Designing a nanobody against the sulfur carrier protein ThiS

The target is ThiS from Bacillales, a small protein that carries sulfur for thiamine biosynthesis.

Target sequence: MKMTVNGREVDVPENVRTVRDLLDHFGLNKDLAIVELNQSILDKTTRDDQKLANGDRVEIVQFVGGG

Starting nanobody: QWQLVESGGGLVQAGGSLRLSCTASGRTSSIYLMGWYRQTAGNEREWVAFIAGKDYTIYADSVKGRFTISRDNAKNTVYLQMNSLKPEDTAVYYCARIDPGSLLSENYYYWGQGTPVTVSS

Here is the predicted structure of the unmutated complex.
């Protein structure tokens, strides 16, 4: 499956099917990430189950620090 | 280039309120976070609140229900309304902008100068 992540084309395994799978694929901390899918910021309560499709445009912002 | 200009810090008694402002200059065309970190002496900076897009907000548990972050897009200004302040809220508050990195391993962070907030008991 091919998509754009933070302005770069990426090719992910076929078992990467949801936003949860994508965050796990990149090793990101889901509690510290905000995801925009196709110009829509995903709500944190429904984000992880959002399905991905070939050609999707994803922007991810991860922040750090104790909080 | 990005410049973040903060204001609104000061001394206040417990139970009081302050409103911090952060005005950014520069351009953007992608998702980013604007918000606030705070730091006490001898400790790491900790995030407080962030806003993304028009009105997507997140808060640290220690400030939920007491602090409100908002944005005035016409003025490129982010506000932190701090109510019911406690001595524990005493810190230097830093405005921050966080832009996504292309490799996802590291974001670009832009910081204000810091504005001190003291909450007396």
């Amino acid at each position: 499956m091919k998509m754009t992540v933070n302005g770069r084309e990426v090719d992910v395994p076929e078992n990467v099917r949801t936003v949860r799978d994508l965050l796990d694929h990149f090793g990101l901390n889901k509690d510290l990430a905000i995801v925009e899918l196709n110009q829509s910021i995903l709500d944190k309560t429904t984000r992880d189950d959002q399905k991905l499709a070939n050609g999707d445009r994803v922007e991810i912002v991860q922040f750090v620090g104790g909080g | 280039q990005w410049q973040l200009v903060e204001s609104g810090g000061g001394l206040v008694q417990a139970g009081g309120s302050l409103r911090l402002s952060c005005t950014a200059s520069g351009r953007t065309s992608s998702i980013y976070l604007m918000g606030w970190y705070r730091q006490t002496a001898g400790n790491e900076r900790e995030w407080v609140a962030f806003i993304a897009g028009k009105d997507y907000t997140i808060y640290a548990d220690s400030v939920k229900g007491r602090f409100t972050i908002s944005r005035d897009n016409a003025k490129n200004t982010v506000y932190l309304q701090m109510n019911s302040l406690k001595p524990e809220d005493t810190a230097v508050y830093y405005c921050a902008r966080i832009d996504p990195g292309s490799l996802l391993s590291e974001n670009y962070y832009y910081w204000g100068q810091g504005t001190p907030v003291t909450v007396s008991s």

The site on ThiS includes strand residues I34, E36 and E59 through F63, with I41 in a loop. It extends to V5, N6, R8, the helix residue F26 and nearby L28, and along the tail from V64 to G67.

All structures and binding outcomes here are computed predictions, and none comes from an experiment. Residues are numbered sequentially along each chain, with no antibody numbering scheme. Every substitution is in the nanobody, and each mutant is built on and compared with the reference, the best design so far.

Mutant 1 combines I31->T, Y56->K, G101->D and Y109->F. In the starting design, I31 in CDR1 rests against target E36, I41, E59 and V61. Y56 in CDR2 lies on target I34 and I41 and hydrogen-bonds to the K44 backbone. In CDR3, the G101 backbone bonds to target N6, and Y109 to the backbone of target V64. Do these substitutions leave binding unchanged?

Result: No, predicted binding goes down. The nanobody cannot be placed reliably on the target. Lost nonpolar surface and lost tyrosine hydroxyls may contribute, but no single substitution can be blamed.

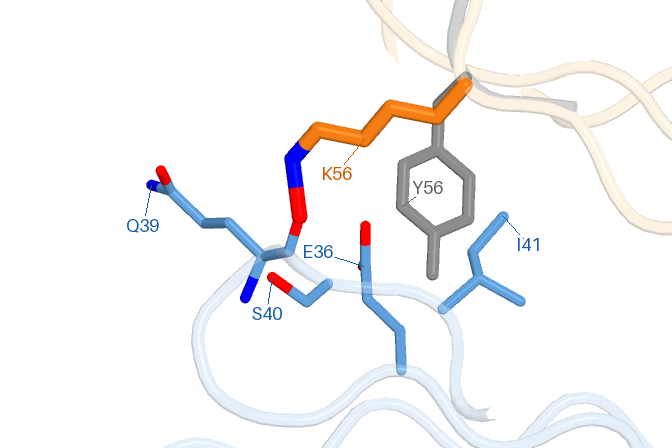
Y56->K near target E36, Q39, S40 and I41, with the old binder laid onto the new pose, the old side chain gray, the new one orange and target residues blue. In every panel, a dashed line is a polar contact in that particular model; the text counts only contacts that most of the models share.

Mutant 2 carries F50->Y, adding a hydroxyl to a CDR2 ring that sits against target F63. Does this compromise binding relative to the reference?

Result: Yes, it is predicted to. The pose becomes uncertain, so contacts cannot explain the loss, though a polar group may be costly to bury beside target F63.

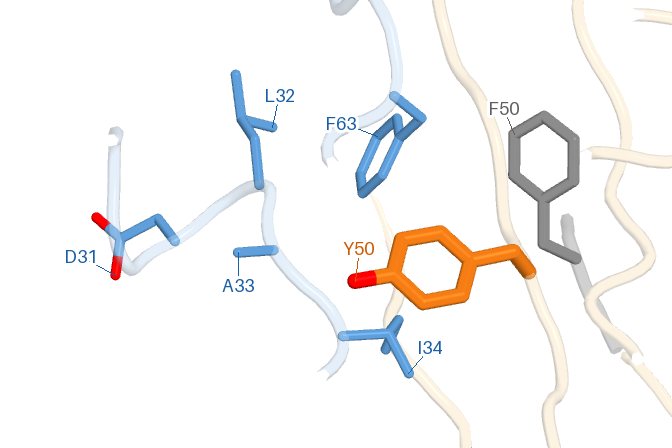
F50->Y with target D31, L32, A33, I34 and F63.

Mutant 3 pairs I98->L with P100->N in CDR3. I98 grazes target V61, Q62 and F63, while P100 rests on target V61. Is this mutant predicted to be the better binder?

Result: No, it is predicted to be worse, and no dependable pose emerges. Replacing proline may loosen the loop and put a polar group against valine, but the effect cannot be separated from that of I98->L.

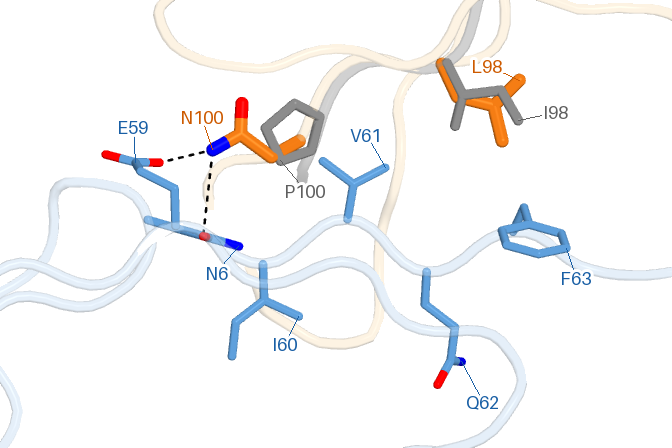
P100->N and I98->L with target N6, E59, I60, V61, Q62 and F63.

Mutant 4 carries S102->E, at a CDR3 serine that just reaches target R8. Does this leave binding unchanged?

Result: Yes, predicted binding is about the same, and the starting design remains the reference. E102 only brushes target N6 and R8, so the opposite charges apparently form no useful salt bridge.

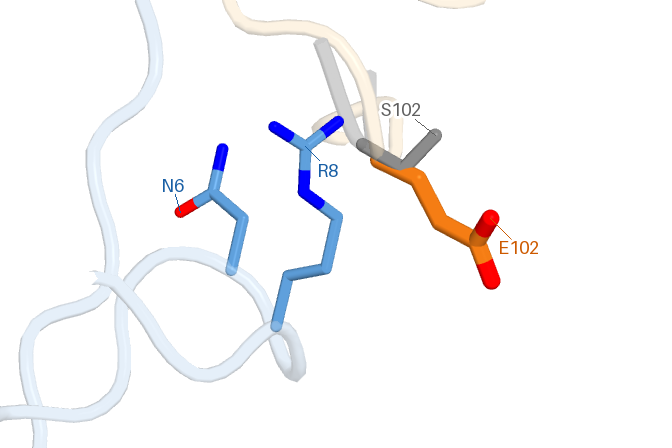
S102->E with target N6 and R8.

Mutant 5 combines I31->F and S102->P. I31 lies against target E36, I41, E59 and V61, and S102 skims target R8. Does the pair compromise binding relative to the reference?

Result: No, it is a predicted improvement and becomes the reference. F31 keeps the isoleucine's partners and also reaches target I34, while P102 settles against target R8. The larger ring probably covers the strands more fully, and proline may steady CDR3. Either could account for the gain.

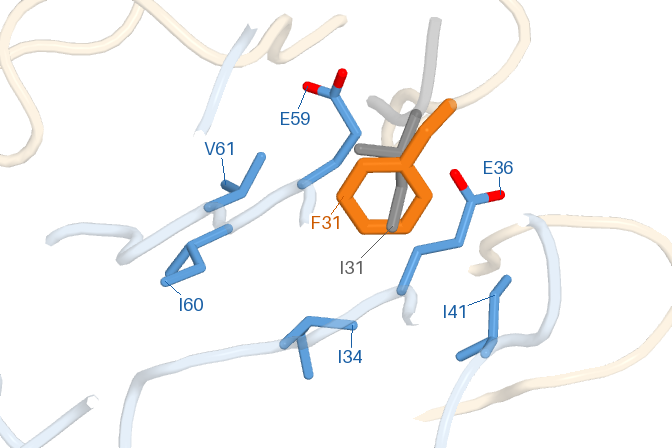
I31->F with target I34, E36, I41, E59, I60 and V61.

Mutant 6 carries S30->K, F31->L, I98->V and Y109->L. In the reference, S30 grazes target E36, F31 covers the patch around target I34 and V61, I98 meets target F63, and Y109 lightly touches target Q62 through V64. Is this mutant predicted to bind better?

Result: No, it is predicted to bind worse, with no trustworthy pose. Three side chains shrink together, which may leave gaps in the packing, but their separate effects are unknown.

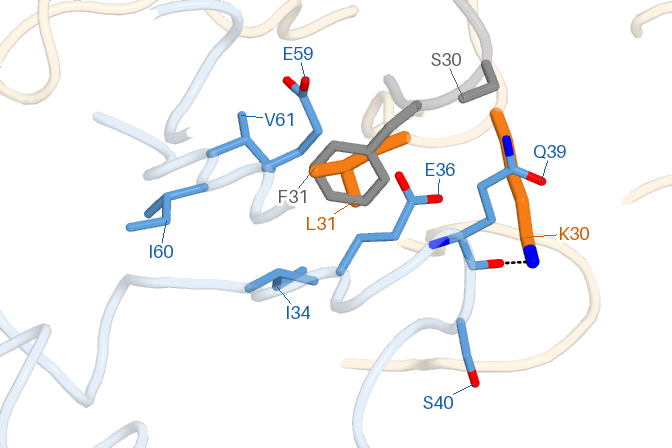
F31->L and S30->K with target I34, E36, Q39, S40, E59, I60 and V61.

Mutant 7 carries only F31->T, replacing the ring that spans target I34, E36, I41, E59 and V61. Does this leave binding unchanged?

Result: No, computed binding goes down, and the nanobody's placement becomes unreliable. This substitution isolates position 31, where threonine is probably too small and polar to cover the patch.

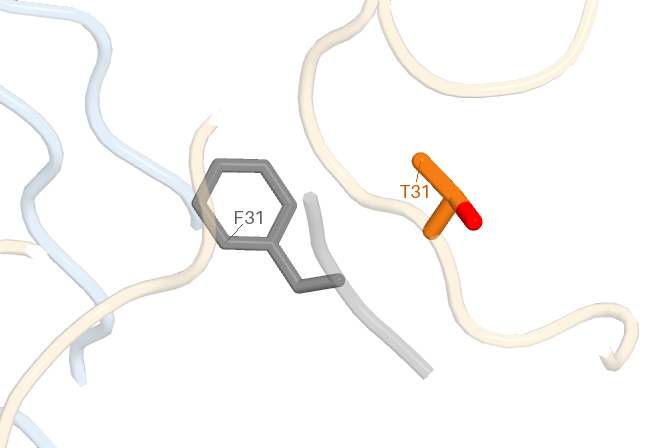
F31->T, with the old binder laid onto the new pose.

Mutant 8 carries L104->P in CDR3. The leucine contacts target V5, N6, F26, L28 and I60. Does proline compromise binding relative to the reference?

Result: No, predicted binding improves, and this mutant becomes the reference. P104 keeps only target F26, L28 and I60, but packing appears elsewhere: binder E46 on target G66, binder P100 on target N6, and binder N107 on target V61. Proline may hold the loop in a favorable shape while still offering a nonpolar surface.

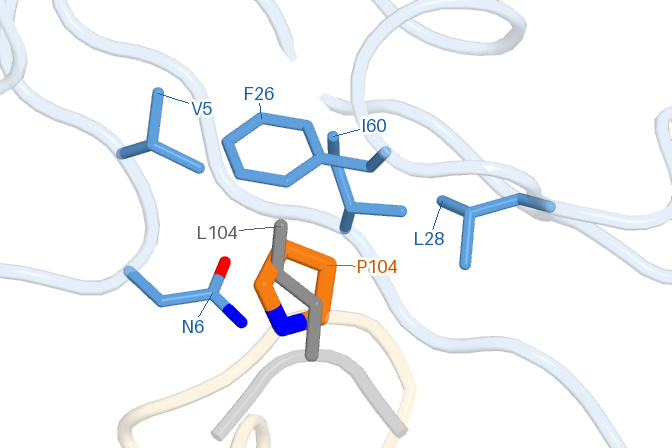
L104->P with target V5, N6, F26, L28 and I60.

Mutant 9 carries P104->N, replacing the proline that sits against target F26, L28 and I60. Is it predicted to be the better binder?

Result: No, it is predicted to be worse. N104 makes no lasting contact, although binder L103 now meets target V5 and F26. A polar amide seems poorly suited to this hydrophobic patch.

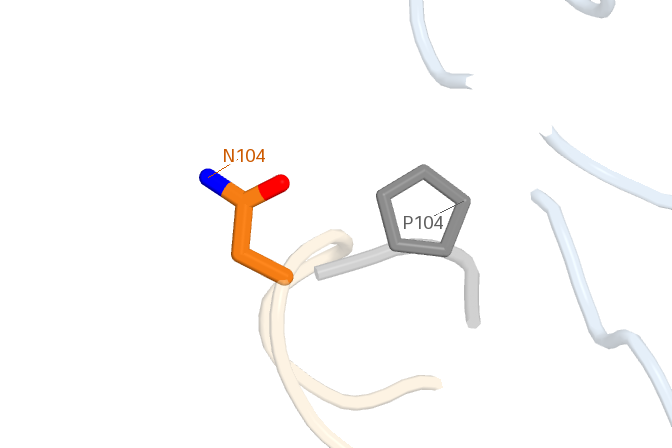
P104->N, with the old binder superimposed on the new pose.

Mutant 10 pairs D99->E with P104->L. D99 grazes target V61, and P104 lies on target F26, L28 and I60. Does the pair leave binding unchanged?

Result: No, modelled binding goes down. E99 still only grazes target V61, L104 regains target V5 and N6, and binder F31 loses target I34. Although D99->E may contribute, this agrees with mutant 8 in suggesting that loop shape matters more here than leucine's wider reach.

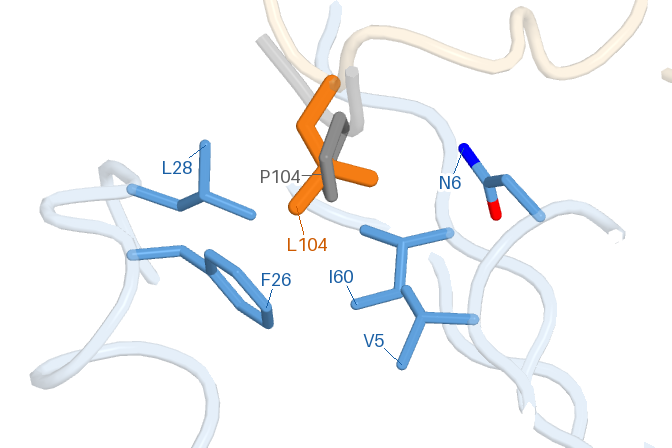
P104->L with target V5, N6, F26, L28 and I60.

Mutant 11 carries Y109->I. The tyrosine hydrogen-bonds to the backbone of target V64. Does isoleucine compromise binding relative to the reference?

Result: No, in the prediction it roughly matches the reference, which is retained. I109 has no persistent target contact, so the tyrosine's bond appears dispensable, perhaps because water can take its place.

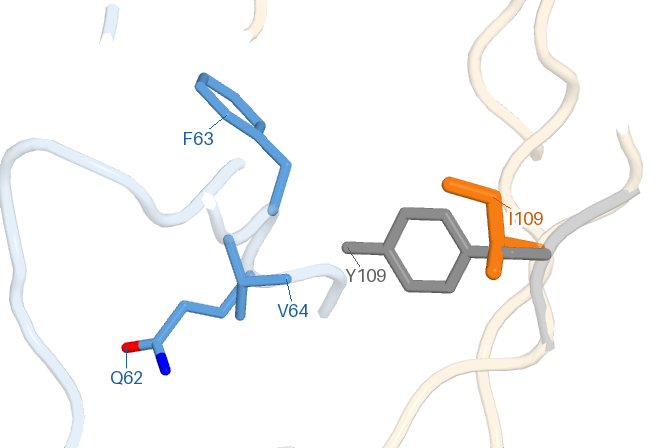
Y109->I with target Q62, F63 and V64.

Mutant 12 carries S105->R, at a CDR3 serine that brushes target L28. Is it predicted to be the better binder?

Result: No, it is predicted to be comparable, and the reference stands. R105 bonds to the backbone of target F26 and G27 and lies along L28, while binder Y37 gains packing against target V64. The cost of immobilizing and desolvating arginine may cancel these gains.

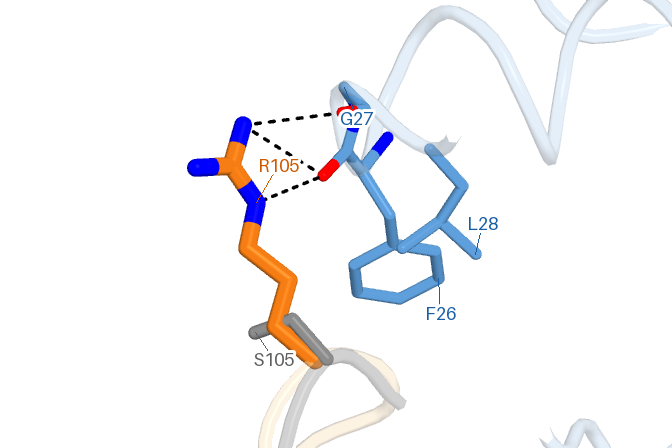
S105->R with target F26, G27 and L28.

Mutant 13 combines Y56->F, P104->S, N107->S and Y109->K. Y56 rests on target I34 and I41, and P104 on target F26, L28 and I60. N107 touches target V61 and bonds to the Q62 backbone, while Y109 bonds to the backbone of target V64. Do these substitutions leave binding unchanged?

Result: No, predicted binding goes down. F56 keeps its packing, S107 keeps its bond, and K109 bonds to the backbone of target G65. S104 disengages, with binder L103 taking up target F26 and I60. Along the tail, binder Y37 gains target G65, but binder E46 and W47 lose their hold on target G66 and G67. The losses at position 104 and the tail are plausible causes, though neither is isolated.

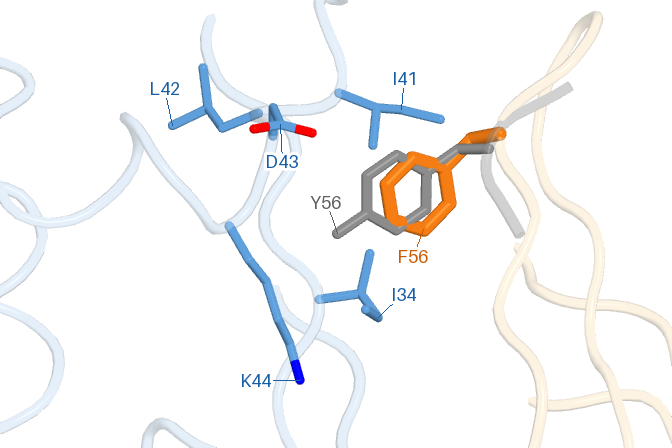
Y56->F with target I34, I41, L42, D43 and K44.

Mutant 14 pairs I58->P with G101->A. I58 in CDR2 sits against target F63, and the G101 backbone bonds to target N6. Does the pair compromise binding relative to the reference?

Result: Yes, computed binding suffers. A101 keeps the bond, but P58 leaves target F63 and only skims I34, and binder P104 loses target L28. Proline may disturb the CDR2 backbone as well as the packing, though alanine could share the blame.

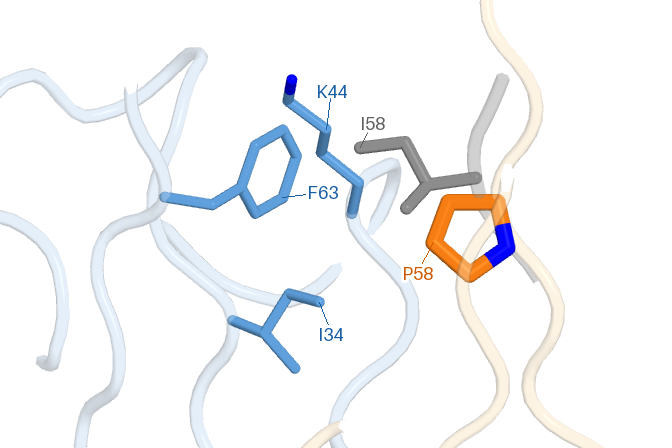
I58->P with target I34, K44 and F63.

Mutant 15 carries N107->A. The asparagine lies against target V61 and hydrogen-bonds to the Q62 backbone. Is this mutant predicted to be the better binder?

Result: Yes, it is predicted to be better and becomes the reference. A107 only grazes target V61 and Q62, so the contacts do not explain the gain. Possibly the amide costs more to bury than its bond repays.

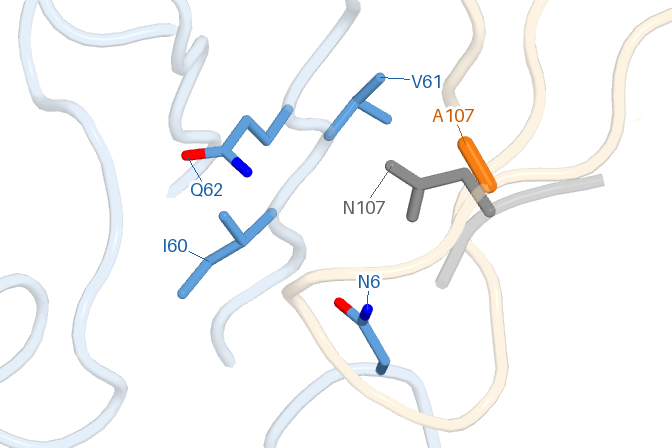
N107->A with target N6, I60, V61 and Q62.

Mutant 16 combines S30->G, G101->S, S105->G and Y109->H. S30 lightly touches target E36, and S105 brushes target L28 and Q62. The G101 backbone bonds to target N6, and Y109 to the backbone of target V64. Do these substitutions leave binding unchanged?

Result: No, predicted binding goes up, and all four enter the reference. H109 keeps the bond and also presses against target F63 and V64. S101 and G105 keep their predecessors' contacts, while G30 has no stable partner. Binder W47 gains packing and a backbone-to-backbone bond with target G65, binder I98 gains target F63, and binder P104 loses target L28. A closer fit along the tail may explain the gain, but no substitution can claim it alone.

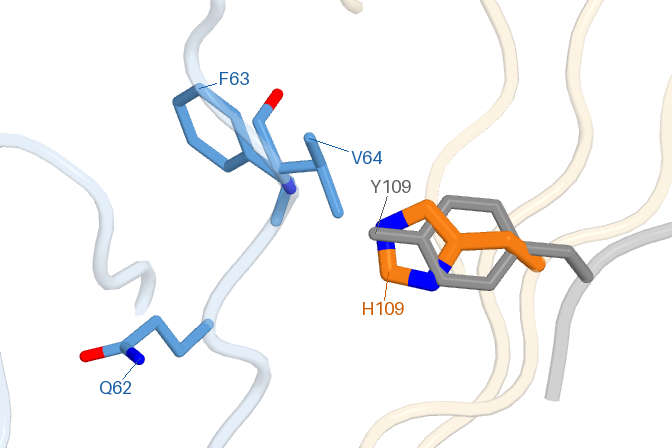
Y109->H with target Q62, F63 and V64.

Mutant 17 carries L33->I, G53->E, L103->R and P104->K. L33 in CDR1 contacts target I34, V61 and F63, and G53 in CDR2 just reaches target I41. L103 skims target R8, and P104 rests on target F26 and I60. Does this set compromise binding relative to the reference?

Result: Yes, predicted binding is far worse. I33 loses target F63, E53 sits near the like-charged target E36, R103 makes no lasting contact, and K104 keeps only target F26. Binder W47 loses its bond to target G65, although binder E46 and P100 pick up target G66 and N6, respectively. Charge repulsion and poorer hydrophobic packing probably add together.

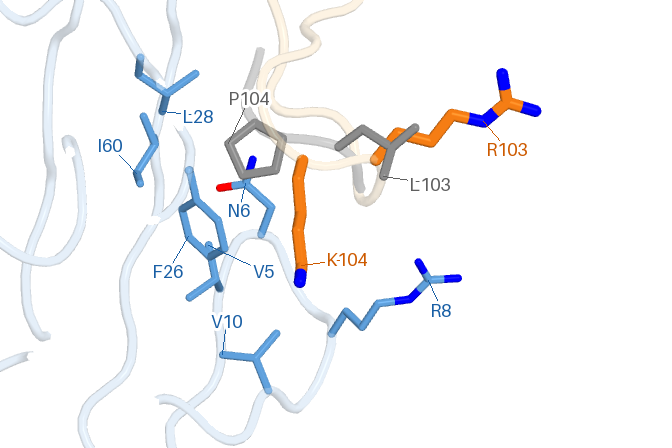
P104->K and L103->R with target V5, N6, R8, V10, F26, L28 and I60.

The best design overall is mutant 16, which has a confidently modelled interface and is predicted to bind far better than the start. It carries S30->G, I31->F, G101->S, S102->P, L104->P, S105->G, N107->A and Y109->H.

Final nanobody: QWQLVESGGGLVQAGGSLRLSCTASGRTSGFYLMGWYRQTAGNEREWVAFIAGKDYTIYADSVKGRFTISRDNAKNTVYLQMNSLKPEDTAVYYCARIDPSPLPGEAYHYWGQGTPVTVSS

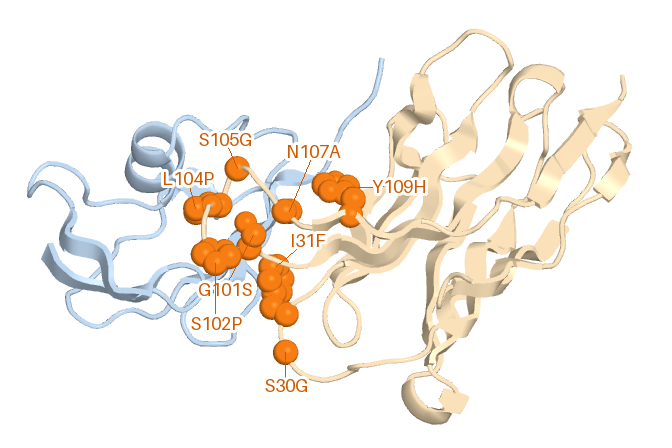
The whole final complex, with the target pale blue, the binder pale orange and side chains that differ from the start as orange spheres.

Against ThiS, the predictions favor broad nonpolar coverage of target I34, I41, V61 and F63. The binder supplies it with a large aromatic ring at position 31, supported by L33, F50, Y56, I58, I98 and P100. In CDR3 they favor proline at 104 against target F26 and I60, and alanine over asparagine at 107. Proline also fits at 102, beside target R8, while the backbone at 101 bonds to target N6. Binder Y37, W47 and H109 hold the target's tail through packing and bonds to its backbone, although position 109 tolerates some change.

The predictions disfavor small polar side chains at binder positions 31 and 104, and a hydroxyl on F50. Less certainly, since these come from combined substitutions, they disfavor proline at 58, a charge at 104 and an acid facing target E36. Extra side-chain hydrogen bonds alone are no assurance of better predicted binding at this site.